# Shaping an antibody against AdhR

The surface that this antibody covers on AdhR, a bacterial aldehyde stress transcriptional regulator, is built mostly from helices and the loops beside them. It combines tyrosines and small nonpolar side chains with several arginines, a lysine and a stretch bearing glutamates.

Target sequence: MNIAQVAKQFGLTAATLRYYERVGLIPPVKRKESGIRDYDEEDIKWIEFIKCMRNAGLSIEALIEYTTLFTEGDRTVEARKNILADERQRLIEKRKEIDDTIKRLDTKIDDYDGKLRENEAKLKSRPKTESLHG

Starting antibody variable domains: VH: QVQLVQSGAEVKKPGASVKVSCKGSGYSLKYSIIHWVRQAPGQRLEWIGEIVPSTGDTKYNQKFKGRVTLTVDISASTAYMELSSLRSEDTAVYYCARLDVGITDTLFMIWGQGTLVTVSS VL: DVVMTQSPLSLPVTPGEPASISCRSSQSAEIIEGEQQLNWYLQKPGQSPQLLIYGASNRASGVPDRFSGSGSGTDFTLKISRVEAEDVGVYYCMQSNPLQSTFGQGTKVEIK

Co-folded model of the target and the binder:
């Protein structure tokens, strides 16, 4: 597949795909004699993996190191596993921060509901009865 | 907070060399493409070159014909531009910039504040 | 050598109005795998440059959608659909080829 077909398939630009290769997010892509990139099935799997992991929130730092270690072969399997484990832990810590923020918003929403009910109670205690309550 | 902080202004004589530093914070330079651009007083921008820290690959504007050397010290998170055989025409503000990918997979750049290099006799 | 010519060189605008900047190259922009190697930058007063458009038409992250780029070959255009006060500054196009990257002379956009 050429770069335009790959870009369309993944919702990327050609510039972003070239950037992926240049910074080491994906391994080098083979070139035709014309110099045009020729993406094979393994290249597509790599791009899919990188896009999936980035959408899941893994850092570009970790993914570049993962790709670099992968190209060094089986001797780096444990180091690669450790990168993924460290990123998993980072995401767990980020989830905790998000959960704490949600709890703070819940408190603020409950305070707002309390003020609304308090104001409604004041309207019901008015000395004159009105034909319309809001 | 992602920033690029460049070294301070320099005054040099013709024939000397200058080495401008560009220190990144908040995000490692290893995962970017580093560009260098200059702007002489009252003039347009001029591209100097780029370096890929993860591979060491460089590309230079041919106008400089081997007078420029780009390097990166990844452990120090600092990029360097060295320009040799300085001429009065090299008087300019020198900028570093990093090209990164955003969450939506679109590219963006973060720029240093610029470093004034003055070449005078 | 590549010569990049911008038009106009000075562009006074009224906020809320559209603006258009032309960039013409003495040589066709390099095409790398179907992508024109033409970028647009903005340098606001007293600031470092910032990337607006890459590959002729792709907005950089964080660039508002009122900015759009178009063109091919030797003729390129940057459009601002509704100019805002924060859009003032000097706009540059830049063309790249294997030997060099060349900026245009700049277009100064300022409020009338």
């Amino acid at each position: 597949m050429n770069i335009a077909q790959v870009a369309k398939q993944f919702g990327l630009t050609a510039a972003t795909l070239r950037y992926y290769e240049r910074v080491g997010l994906i391994p080098p892509v083979k070139r035709k004699e014309s110099g045009i990139r020729d993406y094979d099935e393994e290249d597509i799997k790599w791009i899919e993996f990188i896009k999936c992991m980035r959408n899941a929130g893994l850092s570009i730092e970790a993914l570049i190191e993962y790709t670099t270690l992968f190209t060094e072969g089986d001797r780096t399997v444990e180091a690669r596993k450790n990168i993924l484990a460290d990123e998993r832990q980072r995401l767990i810590e980020k989830r905790k921060e998000i959960d704490d923020t949600i709890k703070r918003l819940d408190t603020k929403i409950d305070d707002y509901d309390g003020k609304l009910r308090e104001n409604e109670a004041k309207l019901k205690s008015r000395p004159k009865t009105e034909s319309l309550h809001g | 907070q992602v920033q690029l902080v460049q070294s301070g202004a320099e005054v040099k004589k013709p024939g000397a060399s200058v080495k401008v530093s560009c220190k990144g914070s908040g995000y490692s330079l290893k995962y970017s493409i580093i560009h260098w651009v200059r702007q002489a007083p009252g003039q347009r921008l001029e591209w100097i070159g780029e370096i890929v820290p993860s591979t060491g690959d460089t590309k230079y504007n041919q106008k400089f014909k081997g007078r420029v050397t780009l390097t990166v010290d990844i452990s120090a998170s600092t990029a360097y531009m060295e320009l040799s055989s300085l001429r009065s025409e090299d008087t300019a503000v020198y900028y570093c910039a990093r090209l990164d990918v955003g969450i939506t997979d679109t590219l963006f750049m973060i720029w240093g504040q610029g470093t004034l290099v003055t070449v005078s006799s | 050598d590549v010569v990049m010519t911008q038009s106009p060189l000075s562009l006074p605008v009224t906020p809320g109005e559209p603006a258009s900047i032309s960039c013409r190259s003495s040589q066709s922009a390099e095409i790398i795998e179907g992508e024109q190697q033409l970028n647009w930058y903005l340098q606001k007063p007293g600031q470092s440059p910032q990337l607006l458009i890459y590959g002729a038409s792709n907005r950089a992250s964080g660039v508002p959608d009122r900015f759009s780029g178009s063109g091919s070959g030797t003729d390129f255009t940057l459009k601002i659909s509704r100019v805002e006060a924060e859009d003032v500054g000097v706009y540059y196009c830049m063309q790249s080829n294997p030997l060099q990257s060349t900026f245009g002379q700049g277009t100064k956009v300022e409020i009338k």

Residues are numbered sequentially along each chain, rather than by an antibody convention. All structures and outcomes here are computed, not measured, and real binding may differ.

At the start, the heavy-chain binding loops (CDRs) cover target Y19, R22 and V23 and reach K51, R54, E61 and I64. Light-chain residues lie against target A15, R18 and R37. This design is the current lead until a candidate improves on it.

## 1. Heavy-chain Y31→F and L107→I

What happens if Y31 in CDR-H1 loses its hydroxyl while L107 in CDR-H3 becomes isoleucine?

Prediction: The candidate is a poorer predicted binder. In the current lead, heavy-chain Y31 rests against target E61 and I64 and makes a backbone hydrogen bond to Y19, while heavy-chain L107 touches target A15 and Y19. The candidate cannot be placed reliably on AdhR, so its contacts are unknown and neither replacement can be singled out. Both are dropped.

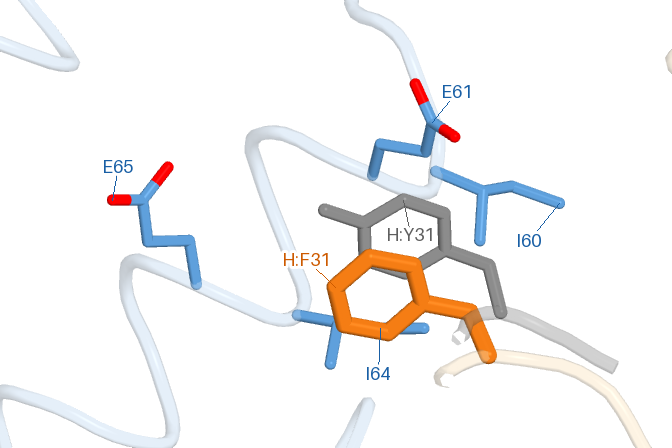
Heavy-chain Y31→F beside target I60, E61, I64 and E65, with the old side chain gray, the new one orange and target residues blue. The close-ups each come from a single predicted structure, whose polar contacts are dashed; the description keeps to bonds found in a majority of the models.

## 2. Heavy-chain Y27→M and G102→Y

How does the antibody fare with methionine at 27 in CDR-H1 and tyrosine at 102 in CDR-H3?

Prediction: Predicted binding is much weaker, and the current lead stays. Heavy-chain Y27 has no stable target contact beforehand, whereas the backbone of heavy-chain G102 hydrogen-bonds to target R54. Glycine permits tight turns that tyrosine may disrupt, but this is only an inference, since the replacements come together and yield no dependable bound structure.

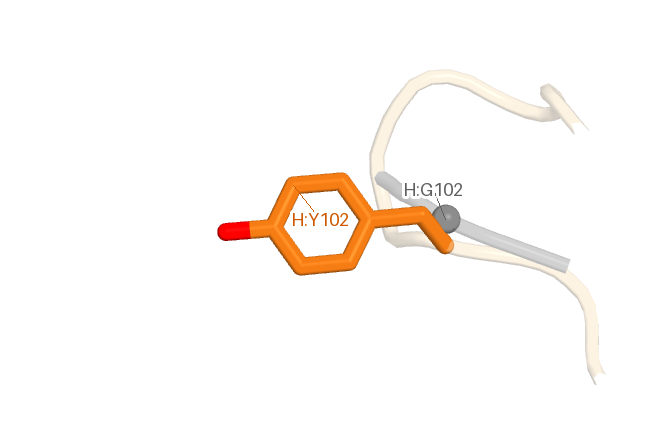
A close-up of heavy-chain G102→Y, with no target residue near enough to be drawn.

## 3. Heavy-chain S54→R

What follows when a short serine in CDR-H2 becomes a long arginine?

Prediction: Predicted binding is improved. Serine hydrogen-bonds to the backbone of target V23. Arginine keeps that bond, reaches the backbone of target R22 and lies against V23. Its length and hydrogen-bond donors plausibly outweigh the losses elsewhere: the bond from heavy-chain Y31 to target Y19, and the contact of heavy-chain V101 with target R54. This candidate becomes the current lead.

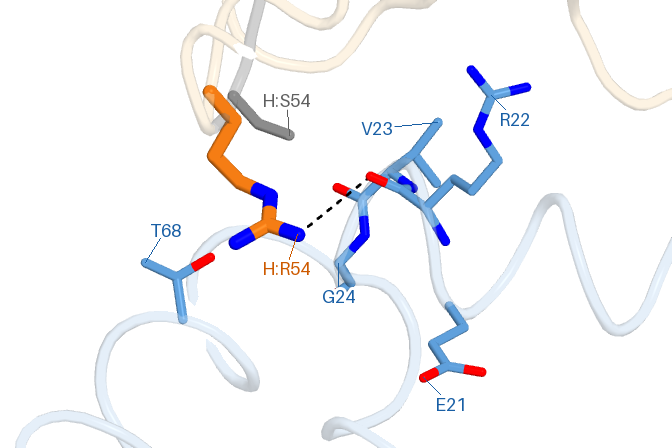
Heavy-chain S54→R near target E21, R22, V23, G24 and T68.

## 4. Heavy-chain R54→G

Does it matter if that position has no side chain at all?

Prediction: The replacement is expected to hurt. Glycine gives up the arginine's hold on target R22 and V23 and makes no lasting contact of its own. Heavy-chain Y31 regains its backbone bond to target Y19, apparently too little to compensate. Arginine stays.

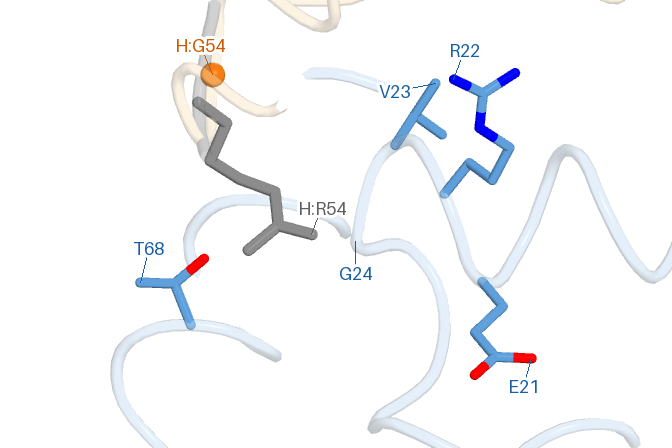
Heavy-chain R54→G near target E21, R22, V23, G24 and T68.

## 5. Heavy-chain R54→Q

What about glutamine, polar but uncharged, in the same place?

Prediction: Predicted binding is reduced. Glutamine hydrogen-bonds to target T68 and leaves the backbone of R22 and V23. With serine, glycine and glutamine all behind arginine, the likely advantage is a side chain that can both bond to this helix end and lie against it. The current lead is retained.

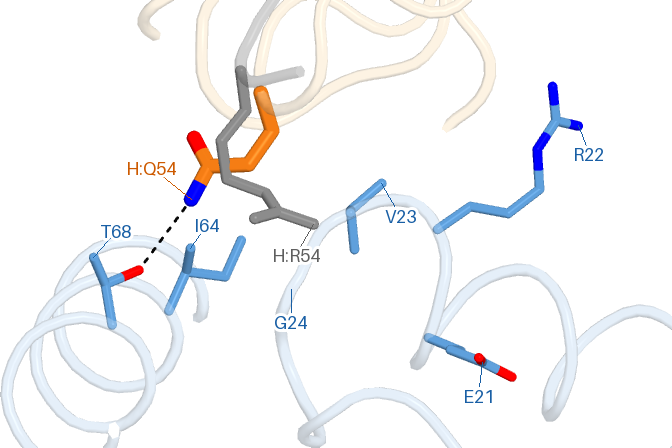
Heavy-chain R54→Q with target R22, V23, I64 and T68 among the residues shown.

## 6. Heavy-chain D100→A and D105→G

What is the effect of trading two CDR-H3 aspartates for alanine and glycine?

Prediction: Predicted binding is essentially unchanged. Heavy-chain position 100 only grazes target Y19 in either form. Heavy-chain D105 touches target L12, hydrogen-bonds to Y20 and forms salt bridges with K51 and R54. Glycine loses all of these and keeps just the backbone bond to target T16.

Nearby, heavy-chain G102 loses its bond to target R54, but heavy-chain I103 settles against that arginine and heavy-chain L99 gains a backbone bond to target Y19. These shifts may offset the losses, as may the lower cost of stripping water from uncharged residues. Neither replacement is carried forward.

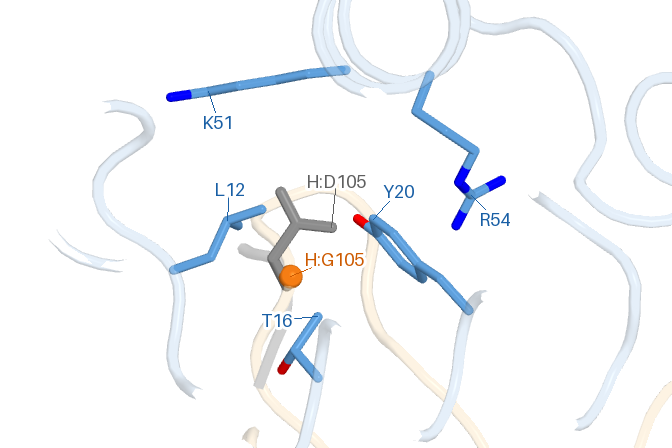
Heavy-chain D105→G among target L12, T16, Y20, K51 and R54.

## 7. Heavy-chain L107→I

How does isoleucine at 107 behave on its own?

Prediction: This is a poorer predicted binder than the current lead. Leucine lies against target A15, T16 and Y19, while isoleucine reaches only A15. The two are the same size, but isoleucine branches closer to the backbone, which probably fits this helix face less well. Leucine remains.

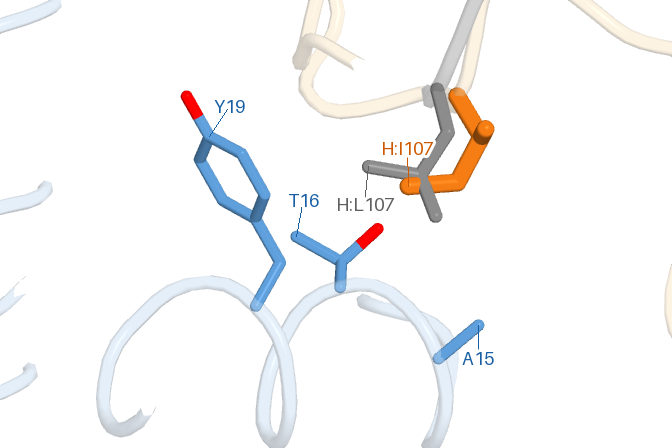
Heavy-chain L107→I beside target A15, T16 and Y19.

## 8. Heavy-chain R98→N

What if the arginine at the base of CDR-H3 becomes a neutral asparagine?

Prediction: Predicted binding stays about the same. The salt bridge to target E61 disappears, and asparagine finds no regular partner on AdhR. That charge pair may be worth little more than the interactions each side can make with water. The current lead stands.

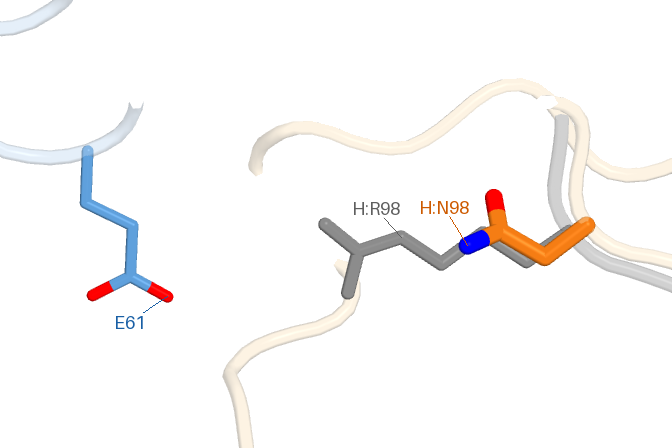
Heavy-chain R98→N with target E61.

## 9. Heavy-chain L29→I and S32→T

What comes of placing isoleucine at 29 and threonine at 32 in CDR-H1?

Prediction: Together, the replacements are expected to help. Position 29 has no persistent target contact before or after. Serine 32 brushes target V23, and threonine brushes Y19 as well. These faint contacts hardly explain the gain.

Elsewhere, heavy-chain Y27 now meets target E61, and the backbone of heavy-chain L99 bonds to target Y19, suggesting a subtle repositioning of the loops. Neither replacement can be credited alone, and both join the current lead.

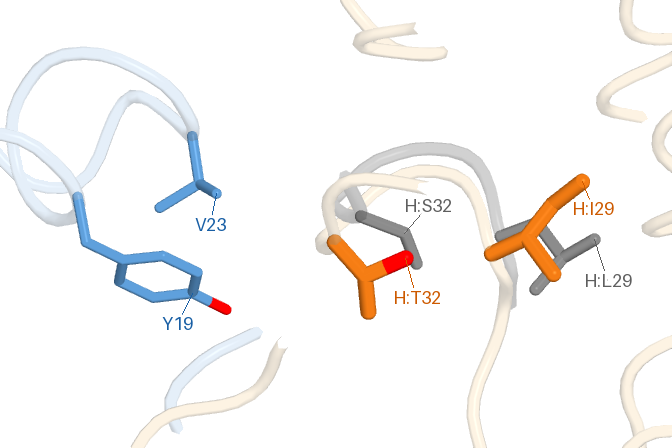
Heavy-chain S32→T and L29→I with target Y19 and V23.

## 10. Heavy-chain V52→E

How does a negative charge at position 52 of CDR-H2 fare?

Prediction: Predicted binding is weaker. Valine rests against target R22, and glutamate keeps that contact while adding a salt bridge, so the contacts alone do not explain the decline. Heavy-chain E50 pairs with that arginine in the starting design, and a second acid nearby may bring repulsion and a cost in shedding water. Valine is kept.

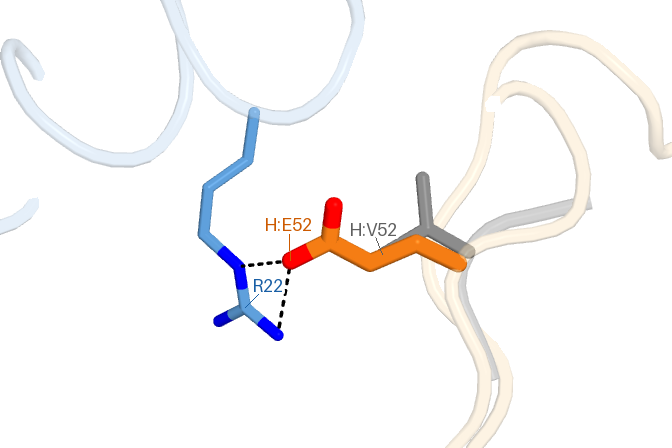
Heavy-chain V52→E beside target R22.

## 11. Heavy-chain V52→I

And if the same valine grows by one carbon?

Prediction: There is no clear change in predicted binding. Isoleucine lies against target R22 as valine does, while heavy-chain V101 loses touch with target I60. The position seems to accept either nonpolar side chain without rewarding extra bulk, and the current lead stays.

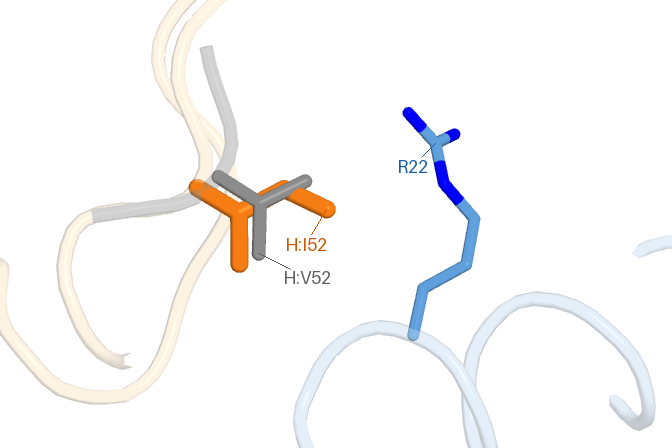
Heavy-chain V52→I beside target R22.

## 12. Heavy-chain Y27→R and D105→W

What do arginine at 27 and tryptophan at 105 do together?

Prediction: The candidate is a far poorer predicted binder. Arginine keeps the tyrosine's contact with target E61 and adds a salt bridge. Tryptophan lies against target L12, Y20, K51 and R54 and retains the backbone bond to T16, but loses the aspartate's salt bridges and its bond to Y20. A large ring among these polar groups is a plausible cause, though the pairing leaves that uncertain. Neither replacement is kept.

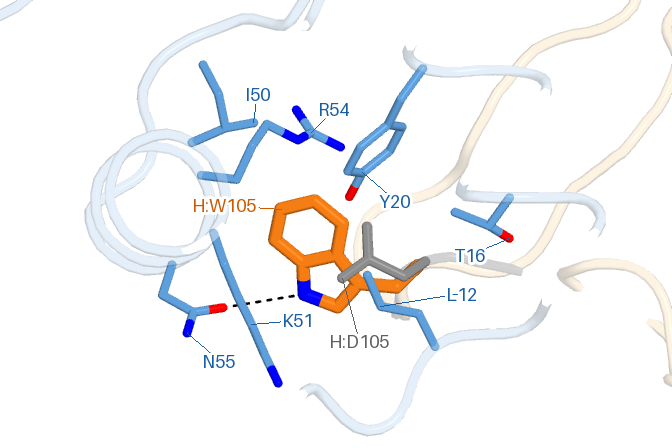
Heavy-chain D105→W among target L12, T16, Y20, I50, K51, R54 and N55.

## 13. Heavy-chain I103→F and light-chain E35→L

What happens with phenylalanine at 103 in CDR-H3 and leucine at 35 in CDR-L1?

Prediction: Predicted binding is roughly unchanged. Heavy-chain position 103 skims target R54 either way, with phenylalanine also grazing N55. Light-chain L35 touches target I3 and A14 but gives up the glutamate's salt bridge to R18 and its contacts with A15. Light-chain I32 also shifts from target R18 to I36. New nonpolar contacts may balance the lost polar ones, and the current lead is retained.

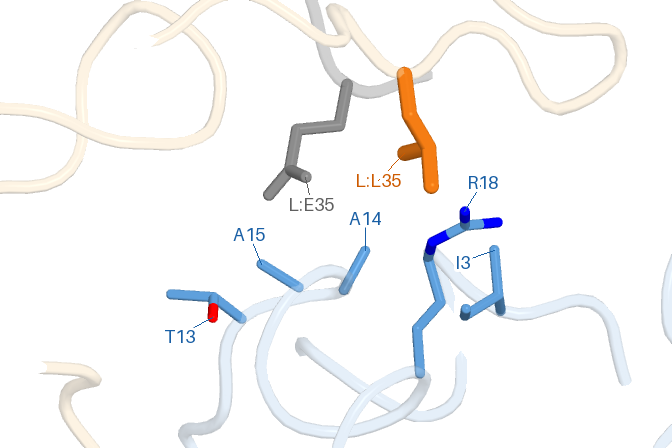
Light-chain E35→L near target I3, T13, A14, A15 and R18.

## 14. Heavy-chain D105→L

How does leucine, shaped like aspartate but nonpolar, do at position 105?

Prediction: Predicted binding is sharply reduced. Leucine touches target L12, K51 and R54 and keeps the backbone bond to T16, but cannot form the salt bridges or the bond to Y20. Glycine also lacks those, yet is tolerated alongside heavy-chain D100→A. The likelier problem is therefore nonpolar bulk that screens the target's charges from water without pairing them, which would fit tryptophan too. Aspartate stays.

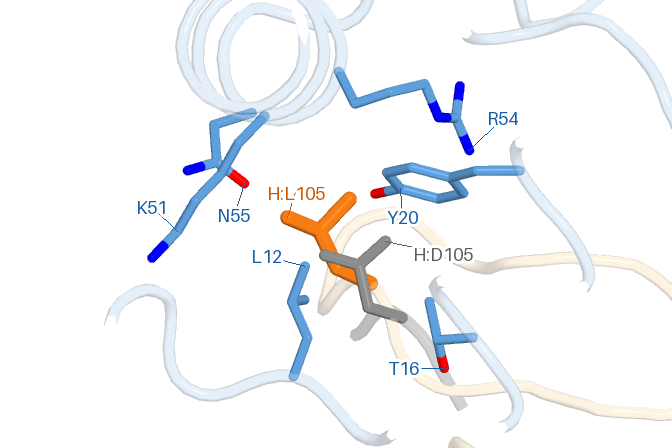
Heavy-chain D105→L among target L12, T16, Y20, K51, R54 and N55.

## 15. Light-chain I31→D

What results when isoleucine 31 in CDR-L1 becomes aspartate?

Prediction: Predicted binding is stronger. Isoleucine has no consistent target contact, whereas aspartate forms a salt bridge with target R18. Light-chain E33 now pairs with that arginine too, and light-chain E35 rests against it while losing its bond to the backbone of target A15. Light-chain I32 moves from target R18 to G35. Acidic surroundings appear to suit this arginine, and the candidate becomes the current lead.

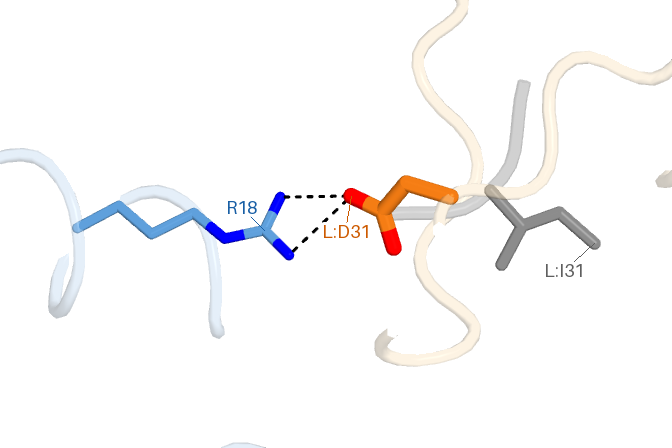
Light-chain I31→D beside target R18.

## What AdhR wants from a binder

The best design overall carries heavy-chain L29→I, S32→T and S54→R with light-chain I31→D. Its predicted binding is much stronger than that of the start, and its interface is modelled with confidence.

Final sequence: VH: QVQLVQSGAEVKKPGASVKVSCKGSGYSIKYTIIHWVRQAPGQRLEWIGEIVPRTGDTKYNQKFKGRVTLTVDISASTAYMELSSLRSEDTAVYYCARLDVGITDTLFMIWGQGTLVTVSS VL: DVVMTQSPLSLPVTPGEPASISCRSSQSAEDIEGEQQLNWYLQKPGQSPQLLIYGASNRASGVPDRFSGSGSGTDFTLKISRVEAEDVGVYYCMQSNPLQSTFGQGTKVEIK

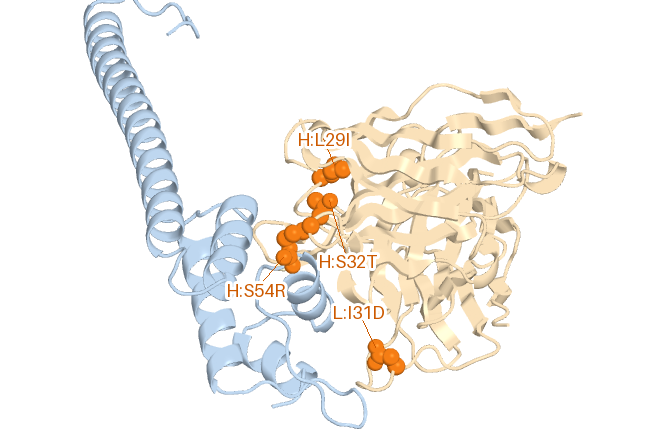
The whole final complex, with AdhR pale blue, the antibody pale orange and side chains that differ from the start as orange spheres.

The predictions favor nonpolar contact around target Y19, supplied by heavy-chain I33, L99, V101 and L107, with leucine preferred to isoleucine at 107. Around this core, they favor arginine at heavy-chain 54 to meet the backbone at target V23, valine or isoleucine at heavy-chain 52 against target R22, and aspartate at light-chain 31 facing target R18. Heavy-chain I29 and T32 are favored as a pair. Aspartate at heavy-chain 105 complements target Y20, K51 and R54, although glycine is tolerated in the combination tested.

The predictions argue most strongly against nonpolar bulk at heavy-chain 105 and against combining heavy-chain Y27→M with G102→Y. They also disfavor glutamate at heavy-chain 52, despite its added salt bridge. On this surface, the predicted value of a charge pair depends on what surrounds it.